# Fitting a helical minibinder to a MoaF-like domain

The binder covered a patch of a MoaF-like domain-containing protein from Actinomycetes where β-strands present aromatic and aliphatic side chains, bordered by proline-bearing loops. The structures and outcomes described here were computed, so they are plausible predictions that no measurement has confirmed.

Target sequence: MTGNGFAPPPQNDKIGGPSTTELAGTVIEYTYSTGNRYRMEFDPQTLTFHLLEGSAPPHTVTLPYRARLIRCELYLVTWIVKPGIHVTLLVDLAERLVHVSAMMPPNQWEFFDLGHISVVQLPEESHL

Starting binder, 73 residues: QSPVEAFAEALAGYPDDEFMQELAEFVRSDKEFVEKSLDKFIKLFEKEKKEKGKFDEESELAQEFIKMLMGYI

Predicted starting complex, target first:
């Protein structure tokens, strides 16, 4: 639930809560404990991430996401990328950490990890 | 029929195996990405077929699938 839709009794601003596009124009690079390193680029409605180095060939994905500001410089980001893959990423810009929980095939096992952010680029305010 | 599509059909031949069904779906959904590692997937699939006759989650094929899924998370 992004900030545009509501439904029966649990559908209100408290359930789902407001979403944000404040990350738009932000670029981060981070590495999971597995050694997989990514570059993630936020646009208002989509994110693009690049697997730069790791367990699979280099790969780039662009897809819709949802984000919520939890506290200053701390964002909850979610996306769904294939049937059975739902990713939740807590982006902590203040501490330069990402926390990931991804539901994965087969049997919906969880990839649960802590990544370190090595690069943060914040664009100037460039859109209204 | 492309080699990636043929591989997906081979995996779909195991309808009672949830992992094989999920791998087949993945292979069809991102053929260009899978093609980069297709020879490795085929080698592991054939090895597991000969050695076990069935799939388990601790197999080398399962581990290779998980490694590729890291391209999405």
């Amino acid at each position: 639930m992004t900030g545009n839709g509501f439904a029966p009794p649990p559908q209100n601003d408290k359930i789902g809560g407001p979403s944000t596009t404040e990350l738009a124009g932000t670029v981060i690079e981070y590495t999971y404990s597995t050694g997989n390193r990514y570059r993630m680029e936020f646009d208002p409605q989509t994110l693009t991430f690049h697997l730069l180095e790791g367990s699979a060939p280099p790969h780039t994905v662009t897809l819709p996401y949802r984000a919520r500001l939890i506290r200053c410089e701390l964002y909850l980001v979610t996306w769904i990328v294939k049937p059975g893959i739902h990713v939740t990423l807590l982006v902590d810009l203040a501490e330069r950490l990402v926390h990931v929980s991804a539901m994965m095939p087969p049997n919906q096992w969880e990839f649960f990890d802590l990544g370190h952010i090595s690069v943060v680029q914040l664009p100037e305010e460039s859109h209204l | 029929q492309s080699p990636v599509e043929a591989f997906a059909e081979a995996l779909a031949g195991y309808p009672d195996d949830e992992f094989m069904q999920e791998l087949a779906e993945f292979v069809r959904s991102d053929k260009e990405f899978v093609e980069k590692s297709l020879d490795k997937f085929i080698k592991l699939f054939e090895k597991e077929k000969k050695e076990k006759g069935k799939f388990d989650e601790e197999s080398e094929l399962a581990q290779e699938f998980i490694k590729m899924l890291m391209g999405y998370i």

At the outset, the binder's helix 3 and terminal I73 lay against the strands, reaching target Y32, V87, A102, M104 and F111. Helix 2 mainly met the border, around target P57, K82 and P106. Each mutant was made from the working design, the best so far, and its substitutions were carried forward only if it ranked better.

## 1. S37N/E57I/L69K

The triple mutant S37N/E57I/L69K ranked worse than the start. Binder L69 had rested against target I85, M104 and P105, binder E57 had hydrogen-bonded to target N107, and binder S37 had grazed target P57. The mutant could not be placed reliably, so its contacts are unknown. Putting lysine's charge into a nonpolar patch may have been costly, though the other substitutions could also have contributed.

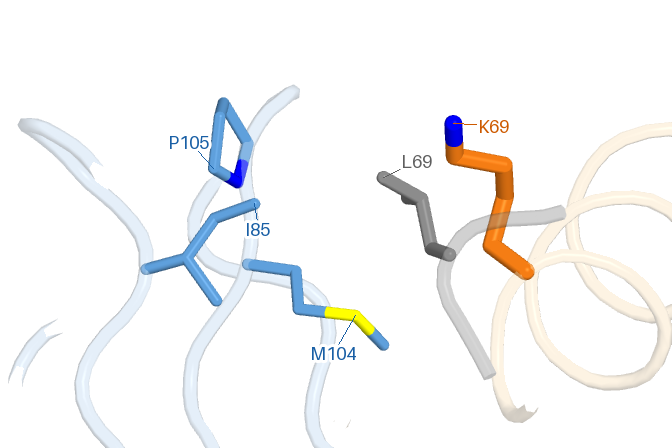
L69K, with the old side chain in gray, the new one in orange, and target I85, M104 and P105 in blue. In every panel, a dashed line is a polar contact in that particular model; only those that persist from model to model count as bonds in the text.

## 2. I66R/I73V

Computed binding went up with I66R/I73V, which became the working design. Arginine lay against target W109 as isoleucine had, plausibly suiting an indole ring through its flat, charged end. The shorter valine gave up target V87 but kept A102, M104, F111 and a backbone hydrogen bond to Y32. Either substitution could account for the gain.

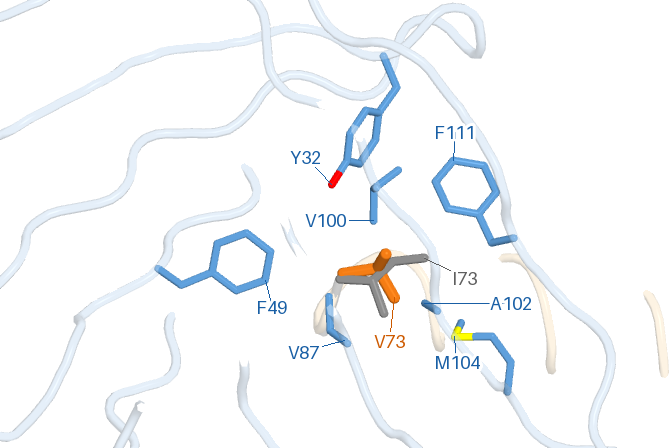
I73V among target Y32, V87, A102, M104 and F111.

## 3. S29Q/R66V

S29Q/R66V came out behind in the prediction. Glutamine added a hydrogen bond to the backbone of target K82, and valine still touched target W109. Elsewhere, binder E22 lost target P105 and N107, while binder L69 traded target M104 for I85. Losing arginine may have outweighed the new bond.

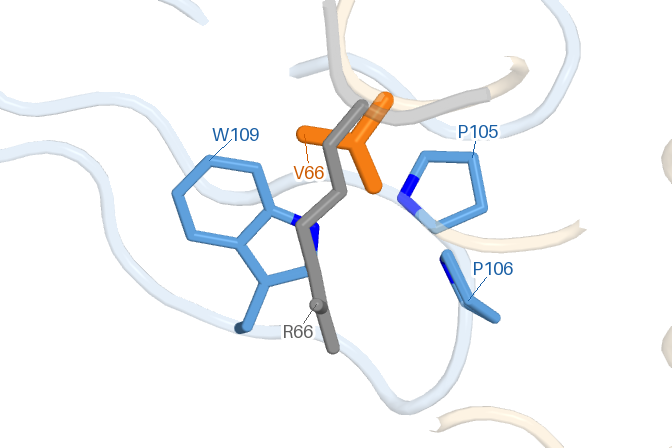
R66V beside target P105, P106 and W109.

## 4. M70K/V73I

Together, M70K/V73I were predicted to be harmful. Methionine had nestled against target Y32, N36 and F111, whereas lysine lay along W109 and F111. Isoleucine regained target V87 but lost A102. The uncharged methionine may suit these largely aromatic surroundings better, although its effect was not isolated.

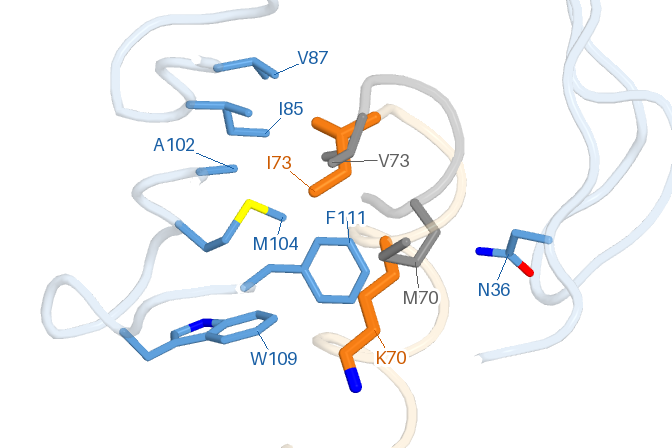
V73I and M70K with target N36, V87, M104, W109 and F111.

## 5. F65M

F65M alone lowered computed binding. The phenyl ring had rested on target P105 and P106, but methionine found no lasting contact, and binder M70 stopped packing against target N36. Aromatic faces stack well on proline rings, and a flexible thioether was probably a poor replacement.

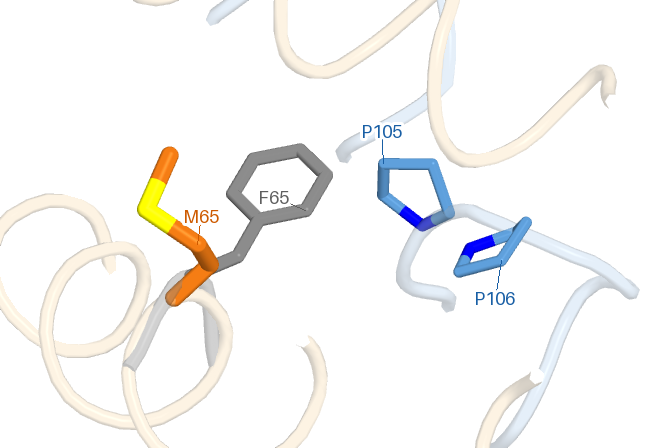
F65M next to target P105 and P106.

## 6. K67R

K67R was predicted to be harmless but brought no gain, so lysine stayed. Both residues leaned on target S55. Lysine had hydrogen-bonded to it through the binder's backbone, while arginine bonded to the serine's backbone, apparently an even exchange.

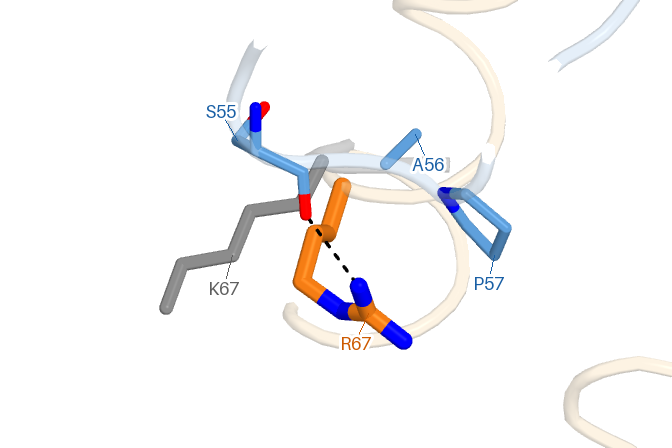
K67R near target S55, A56 and P57.

## 7. K52G/E57D

The ranking hardly moved with K52G/E57D, and neither was kept. Binder position 52 had no persistent target contact as lysine or glycine. Aspartate skimmed target N107 as glutamate did in the working design, and it preserved the negative charge.

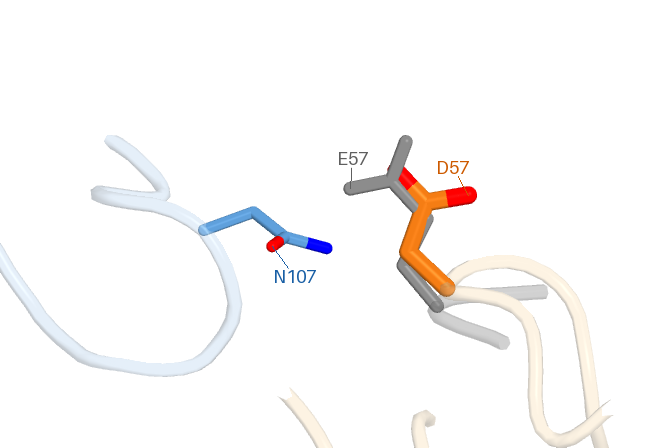
E57D beside target N107.

## 8. R66N/G71A

R66N/G71A came out about level in the prediction and was set aside. Asparagine stayed against target W109 and added a hydrogen bond to it. Alanine's methyl group settled on target L51 and H59, which glycine had only brushed, while binder E22 lost target P105. The substitutions may each have been neutral, or may have offset one another.

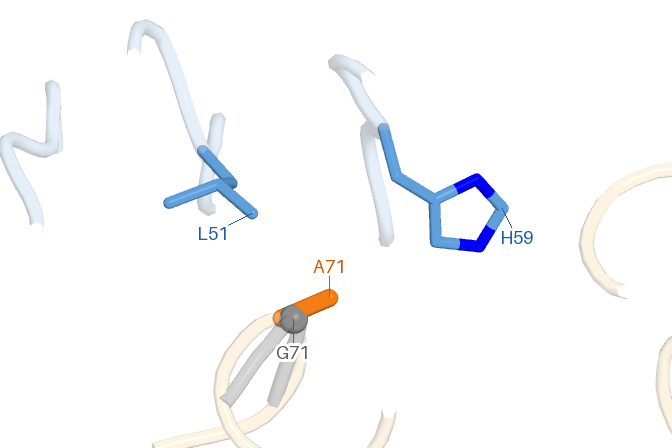
G71A with target L51 and H59.

## 9. K67S

K67S left computed binding essentially unchanged, and the working design retained lysine. Serine kept both the packing and the hydrogen bond with target S55, though binder Y72 lost target V61. That bond came from the binder's main chain, which may explain why a short side chain sufficed here.

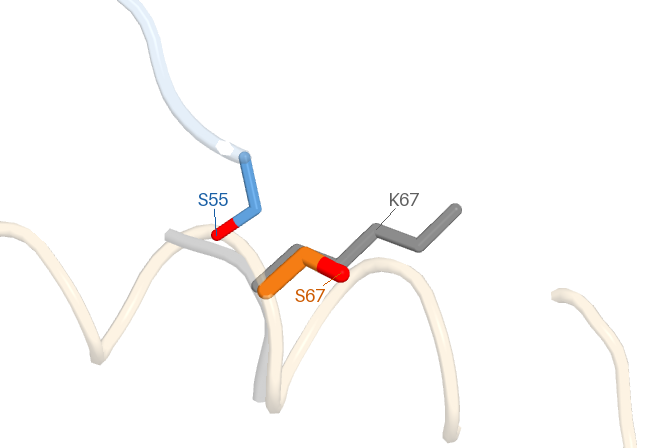
K67S beside target S55.

## 10. F19Y/D30Y/A62V

F19Y/D30Y/A62V ranked better and became the working design. The binder shifted on the target. Where aspartate had hydrogen-bonded to target H59, binder Y30 lay against target K82, I85 and P105 and bonded to the backbone of P83, a good use of a hydroxyl-tipped ring.

Binder position 19 exchanged packing on target P106 for a hydrogen bond to N107, and the new valine just reached P106. Binder L23 and F26 also moved onto that proline loop as binder E22 withdrew. Y30 is a plausible main contributor, but all three substitutions arrived together.

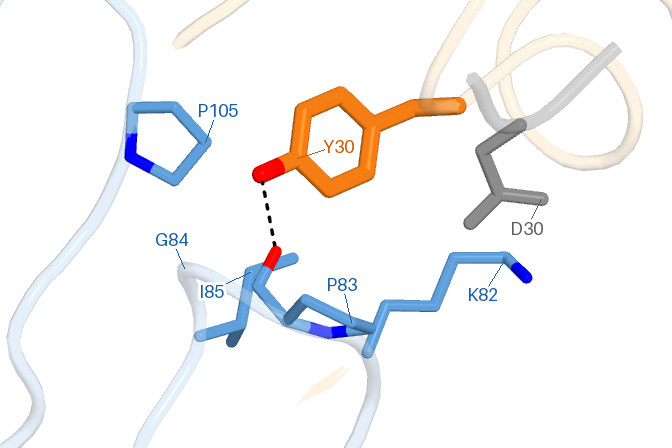
D30Y with target K82, P83, G84, I85 and P105, the old binder superimposed on the new pose.

## 11. K67S

Made again in the new working design, K67S ranked worse. The backbone hydrogen bond to target S55 survived, but this time the packing against it disappeared, as did the backbone bond from binder M70 to target N36. In the shifted pose, lysine's length may have been needed to maintain contact.

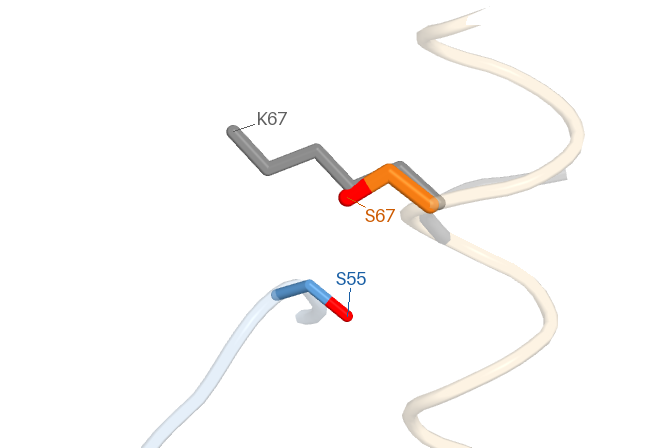
K67S and target S55.

## 12. E57N

Computed binding went down with E57N. Glutamate had made only glancing contact with target N107, and asparagine made no stable contact, a difference that hardly explains the result. Since aspartate had been tolerated earlier, the negative charge may be what mattered.

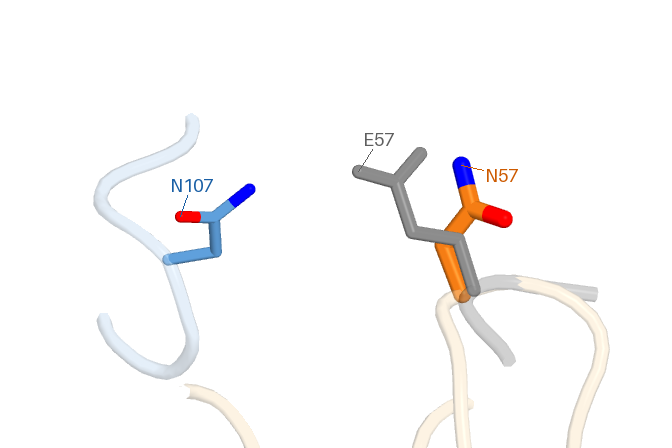
E57N near target N107.

## 13. E57Q/R66M

E57Q/R66M fell far behind in the prediction. By now binder R66 was hydrogen-bonding to the backbone of target P106 as well as lying on W109. Methionine kept the tryptophan contact but could not donate that bond. Glutamine removed the charge at binder position 57 and lost the faint contact with target N107, while binder F65 came off target P106. Both substitutions may have contributed.

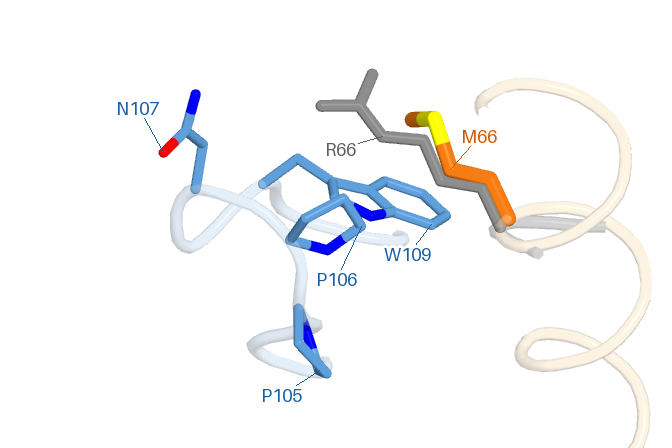
R66M with target P105, P106, N107 and W109.

## 14. Y30L/R66Y

With Y30L/R66Y, computed binding dropped steeply. Leucine reached only target K82, forfeiting I85, P105 and the bond to P83. The incoming tyrosine touched target W109 without arginine's bond to P106, and binder E32 lost its salt bridge to target K82. Nonpolar contact alone seems not to have replaced these polar links.

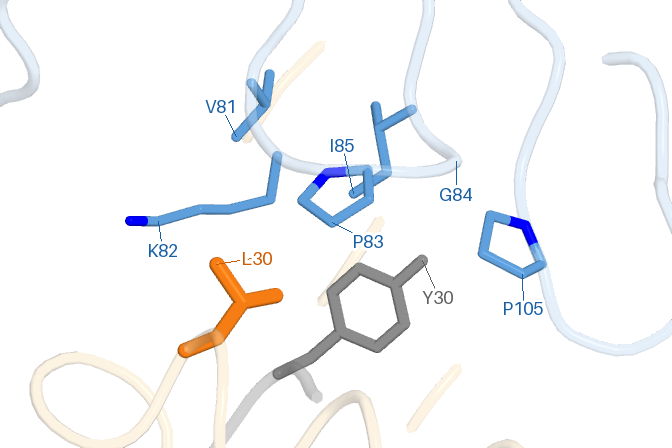
Y30L among target V81, K82, P83, I85 and P105.

## 15. S37M

S37M was predicted to be helpful and joined the working design. Serine had scarcely reached target P57, whereas methionine packed against it. The longer, nonpolar side chain probably covered the proline ring better, and the gain came despite the loss of the backbone bond from binder M70 to target N36.

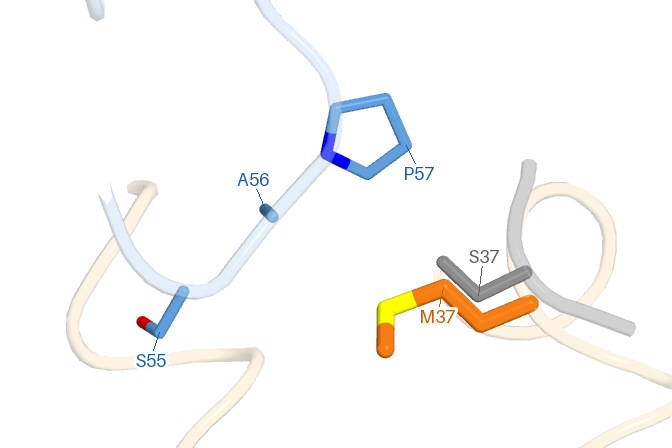
S37M beside target S55, A56 and P57.

## 16. R66M/M68L/V73I

R66M/M68L/V73I ranked far worse. Binder M66 touched target P106 and W109 but lacked arginine's hydrogen bond. Leucine, like the methionine it replaced, only skirted target S55 and A56. Isoleucine lost target A102 and a backbone bond to Y38, and binder L23 and F26 lifted off target P106. Both R66M and V73I had appeared in earlier unfavorable mutants, but their shares cannot be separated.

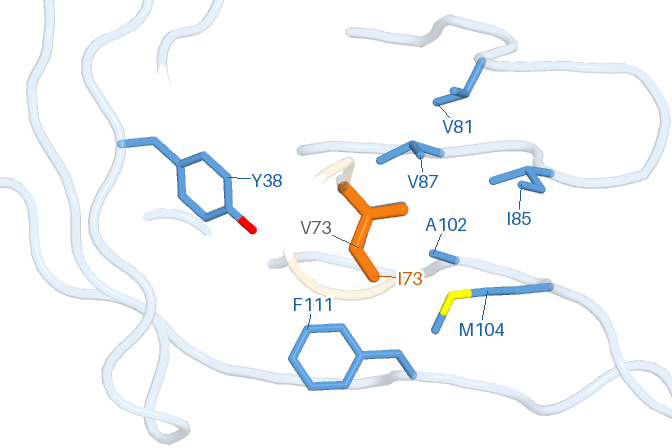
V73I among target Y38, V87, A102, M104 and F111.

## 17. Y30D/K52G/M68L

Y30D/K52G/M68L came out behind in the prediction. Of tyrosine's partners, aspartate retained only target K82. The pose shifted, with binder F26 leaving target P105 and P106 and binder E22 returning to that loop. Binder position 52 still made no lasting contact and position 68 very little, so losing the tyrosine is the likeliest cause.

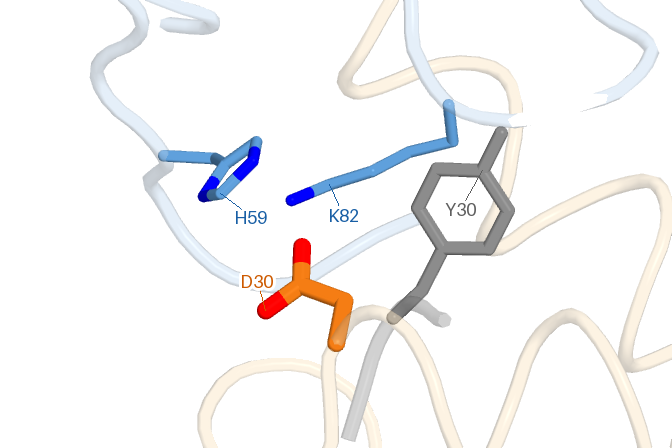
Y30D with target H59 and K82, the old binder superimposed on the new pose.

## What the predictions favor

The best design overall was mutant 15, which carried F19Y/D30Y/S37M/A62V/I66R/I73V. It ranked far better than the start, and its interface was predicted with confidence.

Final sequence: QSPVEAFAEALAGYPDDEYMQELAEFVRSYKEFVEKMLDKFIKLFEKEKKEKGKFDEESELVQEFRKMLMGYV

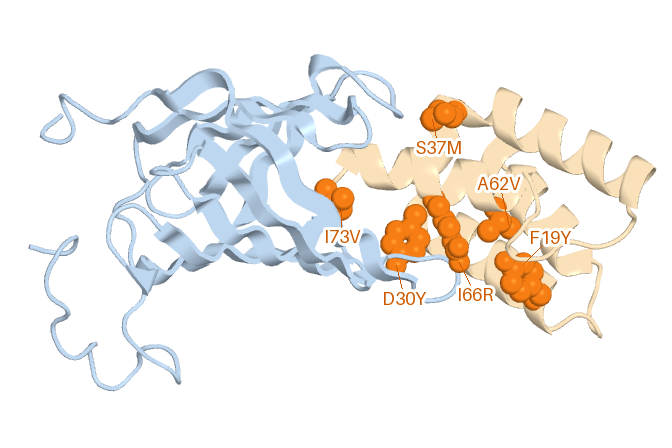
The final complex, with the target in pale blue, the binder in pale orange, and side chains that differ from the start as orange spheres.

Over the strands, the predictions favor a nonpolar binder C-terminus whose backbone can hydrogen-bond to target Y32 and Y38. That means leucine at binder position 69, methionine at 70 and a compact valine at 73, although none was varied alone.

Along the border, they favor covering the prolines. Single substitutions support methionine at binder position 37, against target P57, and phenylalanine at 65, against target P106. Combined substitutions point to side chains that both pack and hydrogen-bond: tyrosine at binder positions 19 and 30, and arginine at 66 beside target W109, where asparagine was tolerated before the pose shifted. An acidic residue at binder position 57 and a long basic one at 67 also look worth keeping.

The predictions argue against lysine at binder position 69 or 70, a smaller replacement for Y30, a neutral amide at 57, and valine, methionine or tyrosine at 66. Serine at 67 is best avoided too, since it was predicted to be harmless in one pose but harmful in the next.